# Exploring a minibinder's interface with a transcription elongation factor

The target is a transcription elongation factor from Phenylobacterium, possibly a single domain of the full protein. The binding site is largely helical, bordered by loops and short stretches of strand.

Target sequence: MSPHSSLPSNPRVTVLDEEYAPLADIVCGSPRATPGLALLWNELSRATLVQAGRAPADVVRLGSAVEYTDLTRRESRRIRLVLPREARPPALEPVSGTIGAALLGLRPGDVFHWRAPSGELRSLQVDAVEPPLAPRISRPRQS

Starting minibinder, 79 residues: QEYLEFSPEEFVEPFENLMSKFASLAKKKGDDPKTVKKKFKKNFDAGLKILETYFSDPEEVAEAKKAIRKIYERYVAKL

This is the structural model for those sequences.
Amino acid sequence: MSPHSSLPSNPRVTVLDEEYAPLADIVCGSPRATPGLALLWNELSRATLVQAGRAPADVVRLGSAVEYTDLTRRESRRIRLVLPREARPPALEPVSGTIGAALLGLRPGDVFHWRAPSGELRSLQVDAVEPPLAPRISRPRQS
Amino acid sequence: QEYLEFSPEEFVEPFENLMSKFASLAKKKGDDPKTVKKKFKKNFDAGLKILETYFSDPEEVAEAKKAIRKIYERYVAKL
Repeated sequence: MSPHSSLPSNPRVTVLDEEYAPLADIVCGSPRATPGLALLWNELSRATLVQAGRAPADVVRLGSAVEYTDLTRRESRRIRLVLPREARPPALEPVSGTIGAALLGLRPGDVFHWRAPSGELRSLQVDAVEPPLAPRISRPRQS
Repeated sequence: QEYLEFSPEEFVEPFENLMSKFASLAKKKGDDPKTVKKKFKKNFDAGLKILETYFSDPEEVAEAKKAIRKIYERYVAKL
């Protein structure tokens, strides 16, 4: 057992299989590693991949609106999870940031733990998730 | 300084899990071997970058790099 394995147990994150490659491209295509990218990489490595038709509607994914409680700082926040280039903190949280990476693939009620670079234990709890708002009016029927 | 939850040698199993997920999705989609090899290489390069950036013990980093290279080569050989 390494010193880094003393964290409380984290839930397995759920990622839609068609969204996995774009998320992996964000991590693999970055010119430098950051704490959020390293966390995202680790979560993708452990993720359960599900087809879109079998995924719960309330799984945090790109475009989700998320209400969460920062258990470490005892604050509640509402954000939308977005691509890095779309980020406009505090409301539009990039999936490549530590908060965004920690939220990805969680469901309401899940608690996630990680260590900040300072060594501080950080924790958050997902309170509510709204799926991405994109309508399907322009989506071709590929069958 | 270390930003990850585990040591470099603990990184190896997560790396293999990622390789396995790429292989599984590629088989499901019917991707050709050249496309799959490119994705494997991108994942491998990302793994090397993370090891070099977040871990400081050069001997542990060198052993972890060797281990993920062997995994990468094994997956490529199966193509």

The binder's first helix lies against target Tyr20, Trp41 and Ser45. Its second helix runs past target Cys28 and the loop around Ala33, and its N-terminal loop reaches target His4 and Asn42.

Every structure and outcome here is computed, and none is measured. Each variant makes one swap in the reference, the best design up to that point.

## 1. Y3F

Does Y3F leave the target bound more firmly than the reference does?

Prediction: No, about as firmly. Tyr3, in the binder's N-terminal loop, only grazes target Arg115. Phenylalanine lacks the hydroxyl and rests against target Ala38 instead. The new contact brings no clear gain, so the starting design remains the reference.

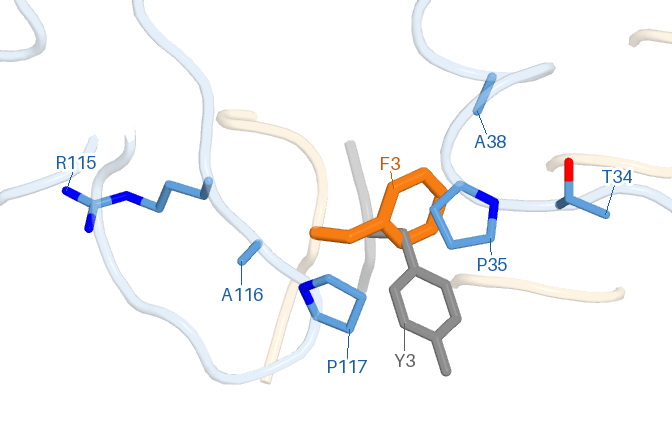
Y3F near target Ala38 and Arg115, with the old side chain in gray, the new one in orange and target residues in blue. Here and below, any dashes link polar atoms that lie close in one sampled model; the discussion ignores those that don't recur across predictions.

## 2. L4S

Should we expect L4S to leave binding intact, or change it?

Prediction: Leave it essentially intact. Binder Leu4 just brushes target Leu39, and the smaller, polar serine finds no lasting partner. The pose shifts, bringing binder Asn43 against target Cys28 and breaking the salt bridge from binder Lys42 to target Asp25. Leucine seems to contribute little in this design, and the reference stays.

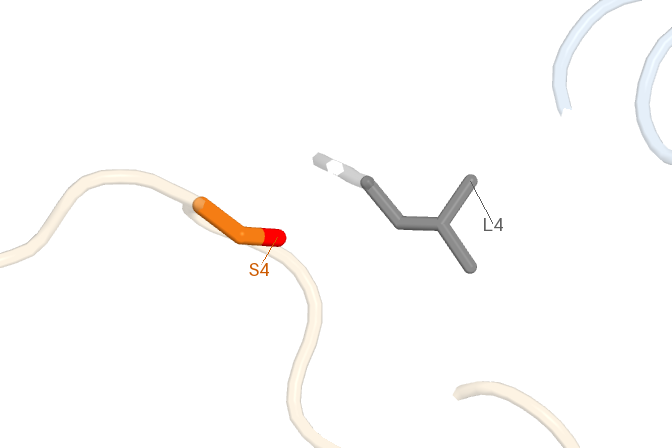
L4S, with the old binder overlaid on the new pose and no target residue near enough to draw.

## 3. F6N

Does F6N reduce the binder's affinity for the target?

Prediction: No, affinity seems steady. Phe6, also in the binder's loop, leans on target Asn42, whereas asparagine makes no consistent contact. A ring against a polar amide may be worth little to begin with. The reference keeps Phe6.

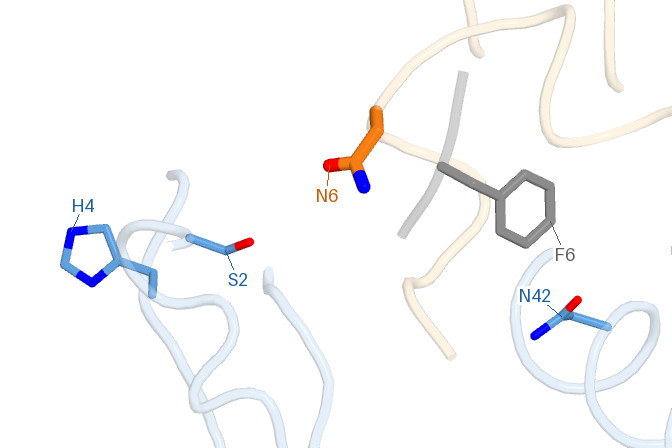
F6N near target Ser2, His4 and Asn42.

## 4. E2Q

Is E2Q deleterious to binding?

Prediction: No, it is roughly neutral. Binder Glu2 sits against target His4. Glutamine has a similar shape without the charge, and in a shifted pose it skims target Arg115, Ala116 and Pro117. The charge appears dispensable at this stage, and the reference is unchanged.

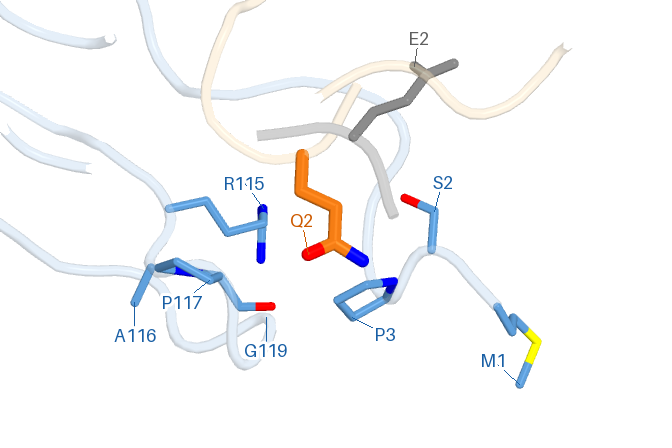
E2Q near target Arg115, Ala116 and Pro117, with the old binder overlaid on the new pose.

## 5. P14N

Will the target be bound less tightly after P14N?

Prediction: No, more tightly. Pro14, in the binder's first helix, touches target Trp41. Asparagine keeps that contact, adds one with target Ser45 and hydrogen-bonds to target Asn42. A small amide plausibly suits this polar spot, and removing proline may also ease the helix.

The gain comes even though binder Lys21 stops packing against target Ala47 and the salt bridge from binder Lys42 to target Asp25 disappears. This variant becomes the reference.

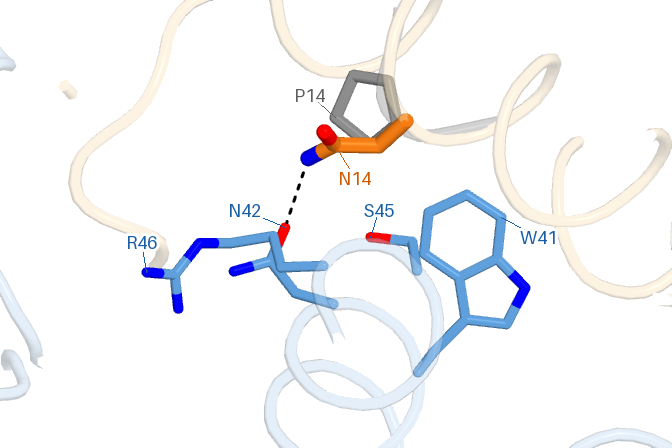
P14N beside target Trp41, Asn42 and Ser45.

## 6. N14Y

Is N14Y a swap we would regret ordering, as far as binding goes?

Prediction: Probably; binding looks far worse. Binder Asn14 nestles against target Trp41 and Ser45 while hydrogen-bonding to Asn42. With tyrosine, the complex cannot be modelled with confidence, so there are no reliable new contacts to read. The ring may be too bulky for a place that accepts proline and asparagine. Asn14 stays.

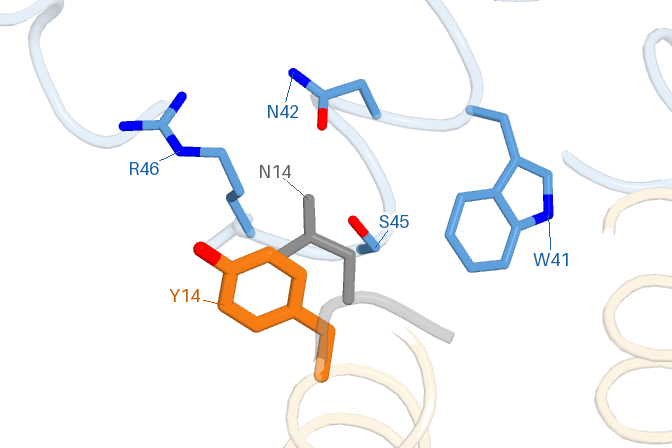
N14Y with target Trp41, Asn42, Ser45 and Arg46.

## 7. N17H

Does N17H give a firmer hold on the target than the reference has?

Prediction: No, a weaker one. At this position in the binder's first helix, asparagine and histidine both make only glancing contact with target Ser45. Farther away, a salt bridge from binder Glu5 to target Arg115 is lost. The local contacts do not explain the decline, and Asn17 is retained.

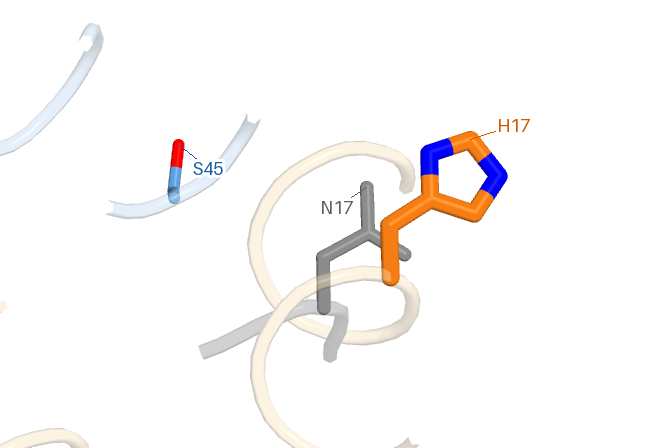
N17H beside target Ser45.

## 8. K49F

Should we expect K49F to preserve binding, or alter it?

Prediction: Alter it, for the worse. In the reference, Lys49 of the binder's second helix lightly touches target Ser30, Pro31 and Ala33. Phenylalanine settles against target Cys28, and the pose moves.

The binder's first helix gains contacts, Lys21 with target Ala47 and Phe22 with target Leu49, and binder Lys29 forms a salt bridge with target Asp17. However, binder Phe15 and Leu18 come off target Trp41, and binder Lys21 leaves target Tyr20. The packing on these aromatic residues is probably worth more than what replaces it. Lys49 stays.

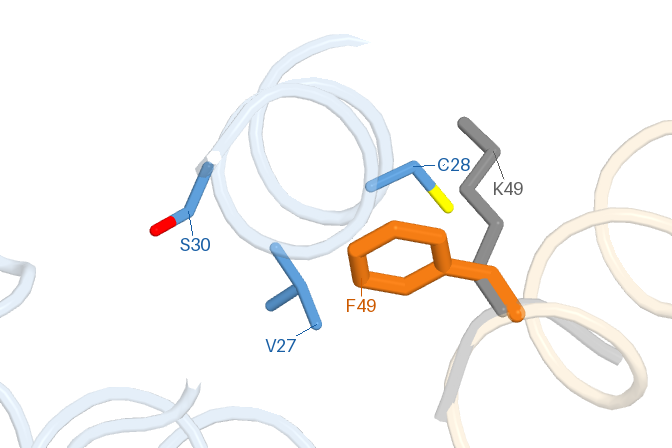
K49F near target Val27, Cys28 and Ser30, with the old binder overlaid on the new pose.

## 9. E2A

Does E2A lower affinity for the target?

Prediction: Yes, affinity seems to decrease. Binder Glu2 now makes faint contact with target Arg115, and alanine has no stable partner. Binder Glu5 also loses its salt bridge to that arginine, and binder Tyr54 its hydrogen bond to the backbone of target Ala33. Since glutamine is tolerated in the starting design, length or polarity may matter more here than charge, though the two swaps have different references. Glu2 stays.

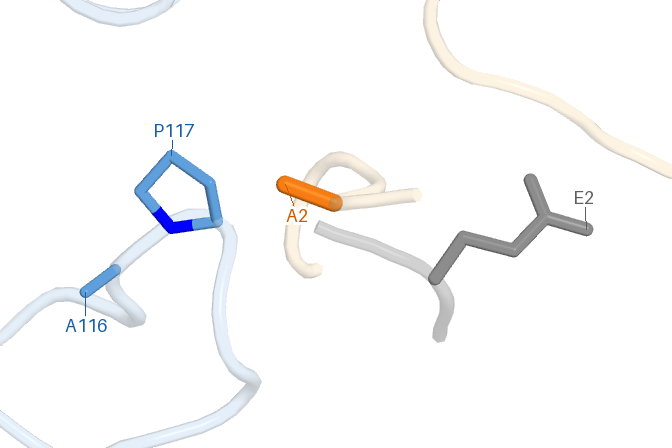
E2A near target Ala116 and Pro117, with the old binder overlaid on the new pose.

## 10. L4G

Is L4G harmful to binding?

Prediction: Yes, it is harmful. Binder Leu4 grazes target Ala38, while glycine makes no persistent contact. The pose shifts and binder Lys49 gains a hydrogen bond to the backbone of target Cys28. Meanwhile the binder loses the links from Glu5 to target Arg115, Asn14 to target Asn42, and Phe15 to target Trp41.

Serine also gives up leucine's bulk, with no clear cost in the starting design, so glycine's flexibility may be what unsettles the loop. The reference is unchanged.

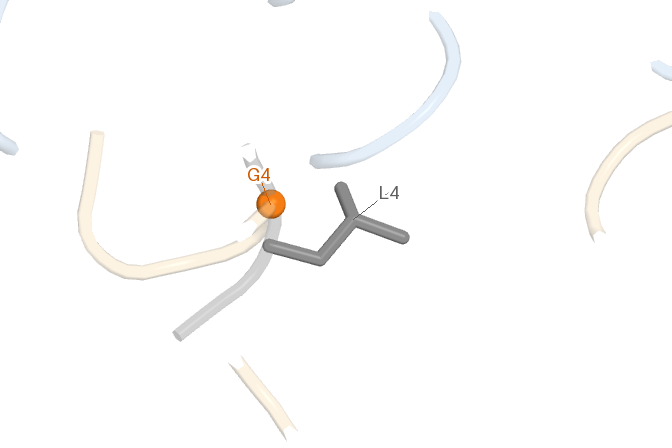
L4G, with the old binder overlaid on the new pose and no target residue within drawing range.

## 11. A46F

Will the target be held less tightly after A46F?

Prediction: No, far more tightly. Ala46, in the binder's second helix, reaches only target Cys28. Phenylalanine spans target Val27, Cys28, Ala33, Leu37 and Trp41, apparently filling a hydrophobic pocket that a methyl group leaves mostly empty.

Elsewhere, binder Tyr3 meets target Ala116 and binder Lys39 forms a salt bridge with target Asp25, while binder Tyr54 loses its hydrogen bond to the backbone of target Thr34. The new reference is P14N/A46F.

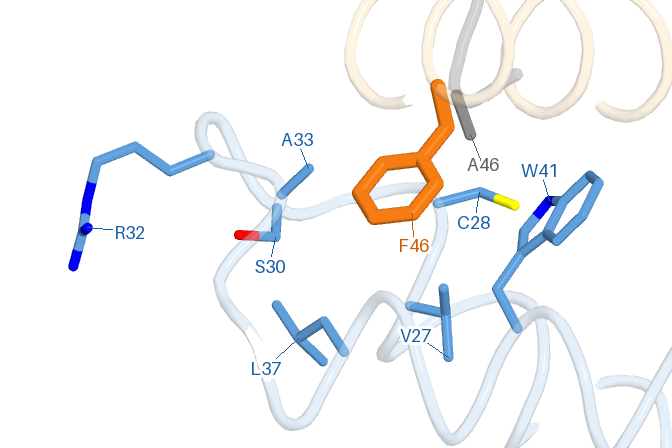
A46F among target Val27, Cys28, Ala33, Leu37 and Trp41.

## 12. Y54E

Would we regret ordering Y54E for its effect on binding?

Prediction: Probably; binding gets worse. Tyr54, farther along the binder's second helix, covers target Ala33 and Ala38 and hydrogen-bonds to the backbone of Ala33. Glutamate scarcely reaches either, and binder Tyr3 slips off target Ala116. A carboxylate can neither cover these nonpolar residues well nor donate a hydrogen bond, which likely explains the loss. Tyr54 stays.

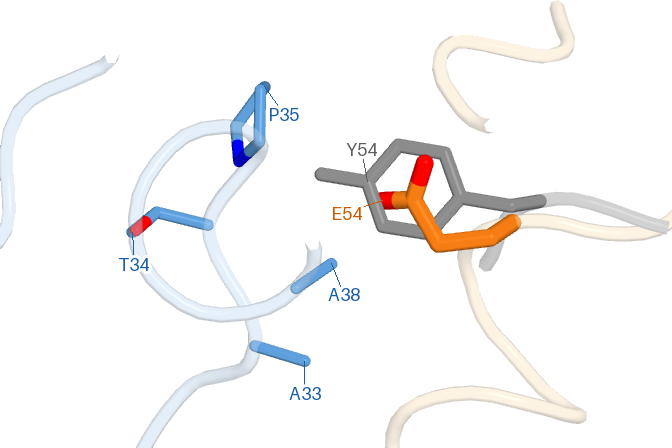
Y54E near target Ala33, Thr34, Pro35 and Ala38.

## 13. Y3F on P14N/A46F

Does Y3F leave the target bound more firmly than this reference does?

Prediction: No, about as firmly. Binder Tyr3 now lies against target Arg115, Ala116 and Pro117. Phenylalanine keeps Pro117 but trades the others for target Pro35 and Ala38. Either ring seems able to find a resting place, so the hydroxyl looks optional. The reference keeps Tyr3.

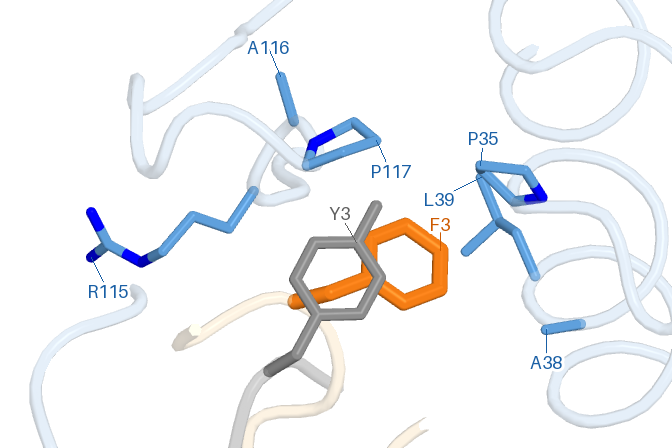
Y3F with target Pro35, Ala38, Arg115, Ala116 and Pro117.

## 14. I50F

Should we expect I50F to leave binding as it is, or change it?

Prediction: Change it, for the worse. Ile50, a helical turn from binder Phe46, rests on target Trp41. Phenylalanine touches both Trp41 and target Ala38, and binder Phe22 picks up target Ala21. But binder Asn43 loses a hydrogen bond to Trp41. A second rigid ring may crowd the tryptophan, despite the extra contact. Ile50 stays.

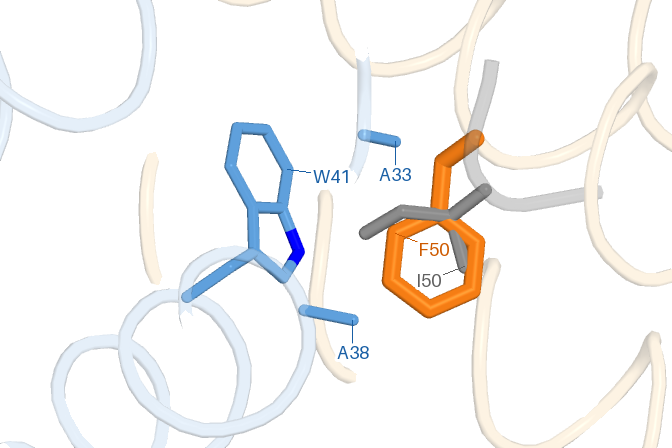
I50F beside target Ala33, Ala38 and Trp41.

## 15. I50M

Does I50M reduce affinity for the target?

Prediction: No, affinity seems steady. Methionine keeps isoleucine's contact with target Trp41 and extends to target Ala33 and Ala38. Binder Tyr54 regains its hydrogen bond to the backbone of target Thr34, but binder Phe46 loses target Leu37. A flexible chain appears to fit where a ring struggles, though with no net benefit. The reference is unchanged.

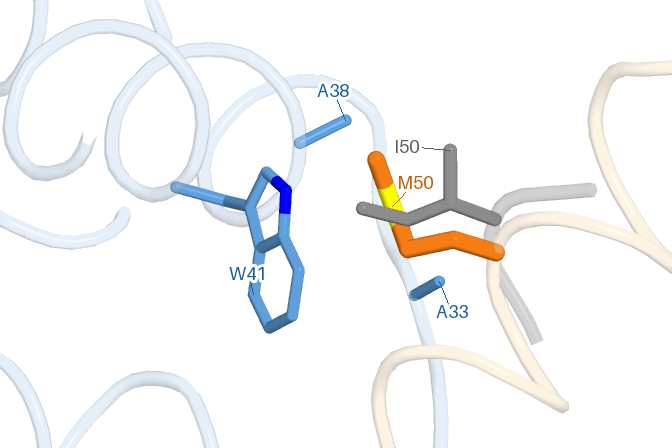
I50M beside target Ala33, Ala38 and Trp41.

## 16. L4Y

Is L4Y deleterious to binding?

Prediction: No, it is advantageous. Binder Leu4 rests on target Ala38, whereas tyrosine hydrogen-bonds to target Asn42. Binder Asn14 gains a hydrogen bond to target Ser45, and binder Asn17 closes in on that serine. Binder Tyr3 trades its packing on target Ala116 and Pro117 for a hydrogen bond between its backbone and that of Pro117.

Tyrosine seems to tether the loop to the target's polar patch. The salt bridge from binder Glu5 to target Arg115 is lost here too, so it is probably not essential. L4Y/P14N/A46F becomes the reference.

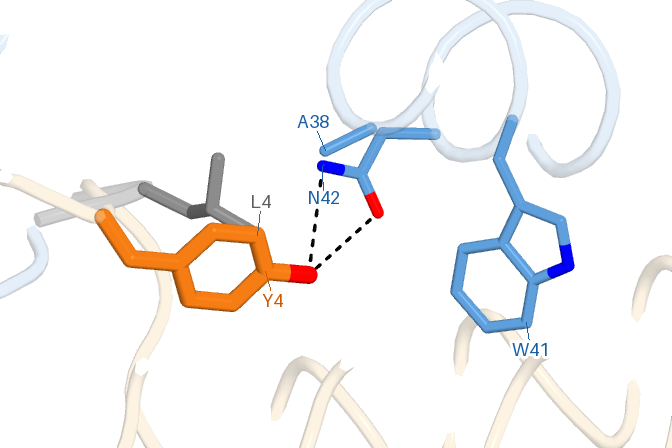
L4Y near target Ala38, Trp41 and Asn42.

## 17. Y4F

Will the target be bound less tightly after Y4F?

Prediction: Yes, less tightly. Without the hydroxyl of binder Tyr4, the ring cannot hydrogen-bond to target Asn42 and lies against target Ala38, as leucine does. Binder Asn14 also loses its hydrogen bond to target Ser45. Because only the hydroxyl differs, this suggests that tyrosine's advantage depends on that group. Tyr4 stays.

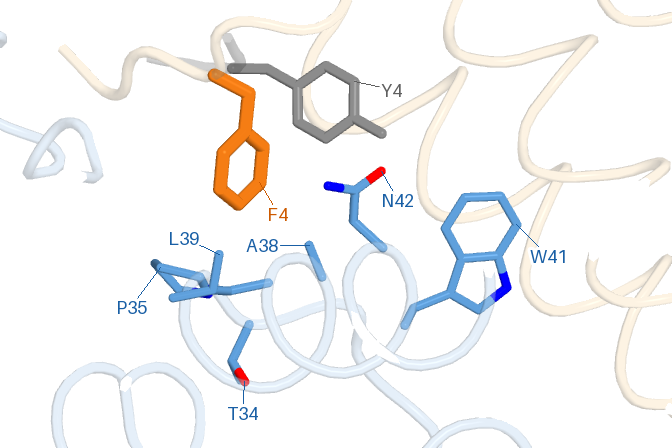
Y4F near target Ala38, Trp41 and Asn42.

## The best design

The best design is L4Y/P14N/A46F. It is predicted to bind far better than the starting design, and its interface is modelled with confidence.

Final sequence: QEYYEFSPEEFVENFENLMSKFASLAKKKGDDPKTVKKKFKKNFDFGLKILETYFSDPEEVAEAKKAIRKIYERYVAKL

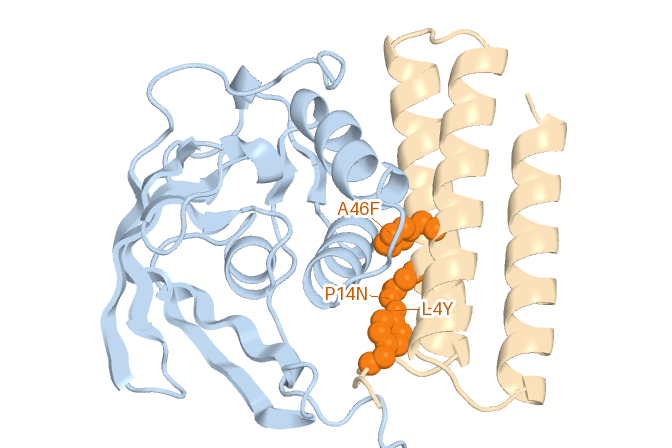
The final complex, with the target in pale blue, the binder in pale orange and the side chains that differ from the start as orange spheres.

## What this target wants from a binder

The predictions favor a hydrophobic core around target Trp41. The largest gain comes from phenylalanine at binder position 46, between that tryptophan and target Val27, Cys28, Ala33 and Leu37. Binder Phe11, Phe15, Leu18 and Ile50 also surround the tryptophan. Position 50 accepts isoleucine or methionine, and position 54 favors tyrosine over glutamate against target Ala33 and Ala38.

Beside this core, the predictions favor hydrogen-bonding partners for target Asn42 and Ser45: a compact asparagine at binder position 14 and a tyrosine, with its hydroxyl, at position 4. Binder Lys21, Leu25 and Lys28 extend the modelled interface toward target Tyr20 and Asp17, though none is swapped here. Position 3 takes tyrosine or phenylalanine, and Phe6 appears replaceable in the starting design.

The swaps to avoid, by these predictions, are tyrosine at binder position 14 above all, then phenylalanine at 4, 49 or 50, histidine at 17, glutamate at 54, alanine at 2 and glycine at 4. Added bulk looks most useful where there is room for it without disturbing the contacts around target Trp41.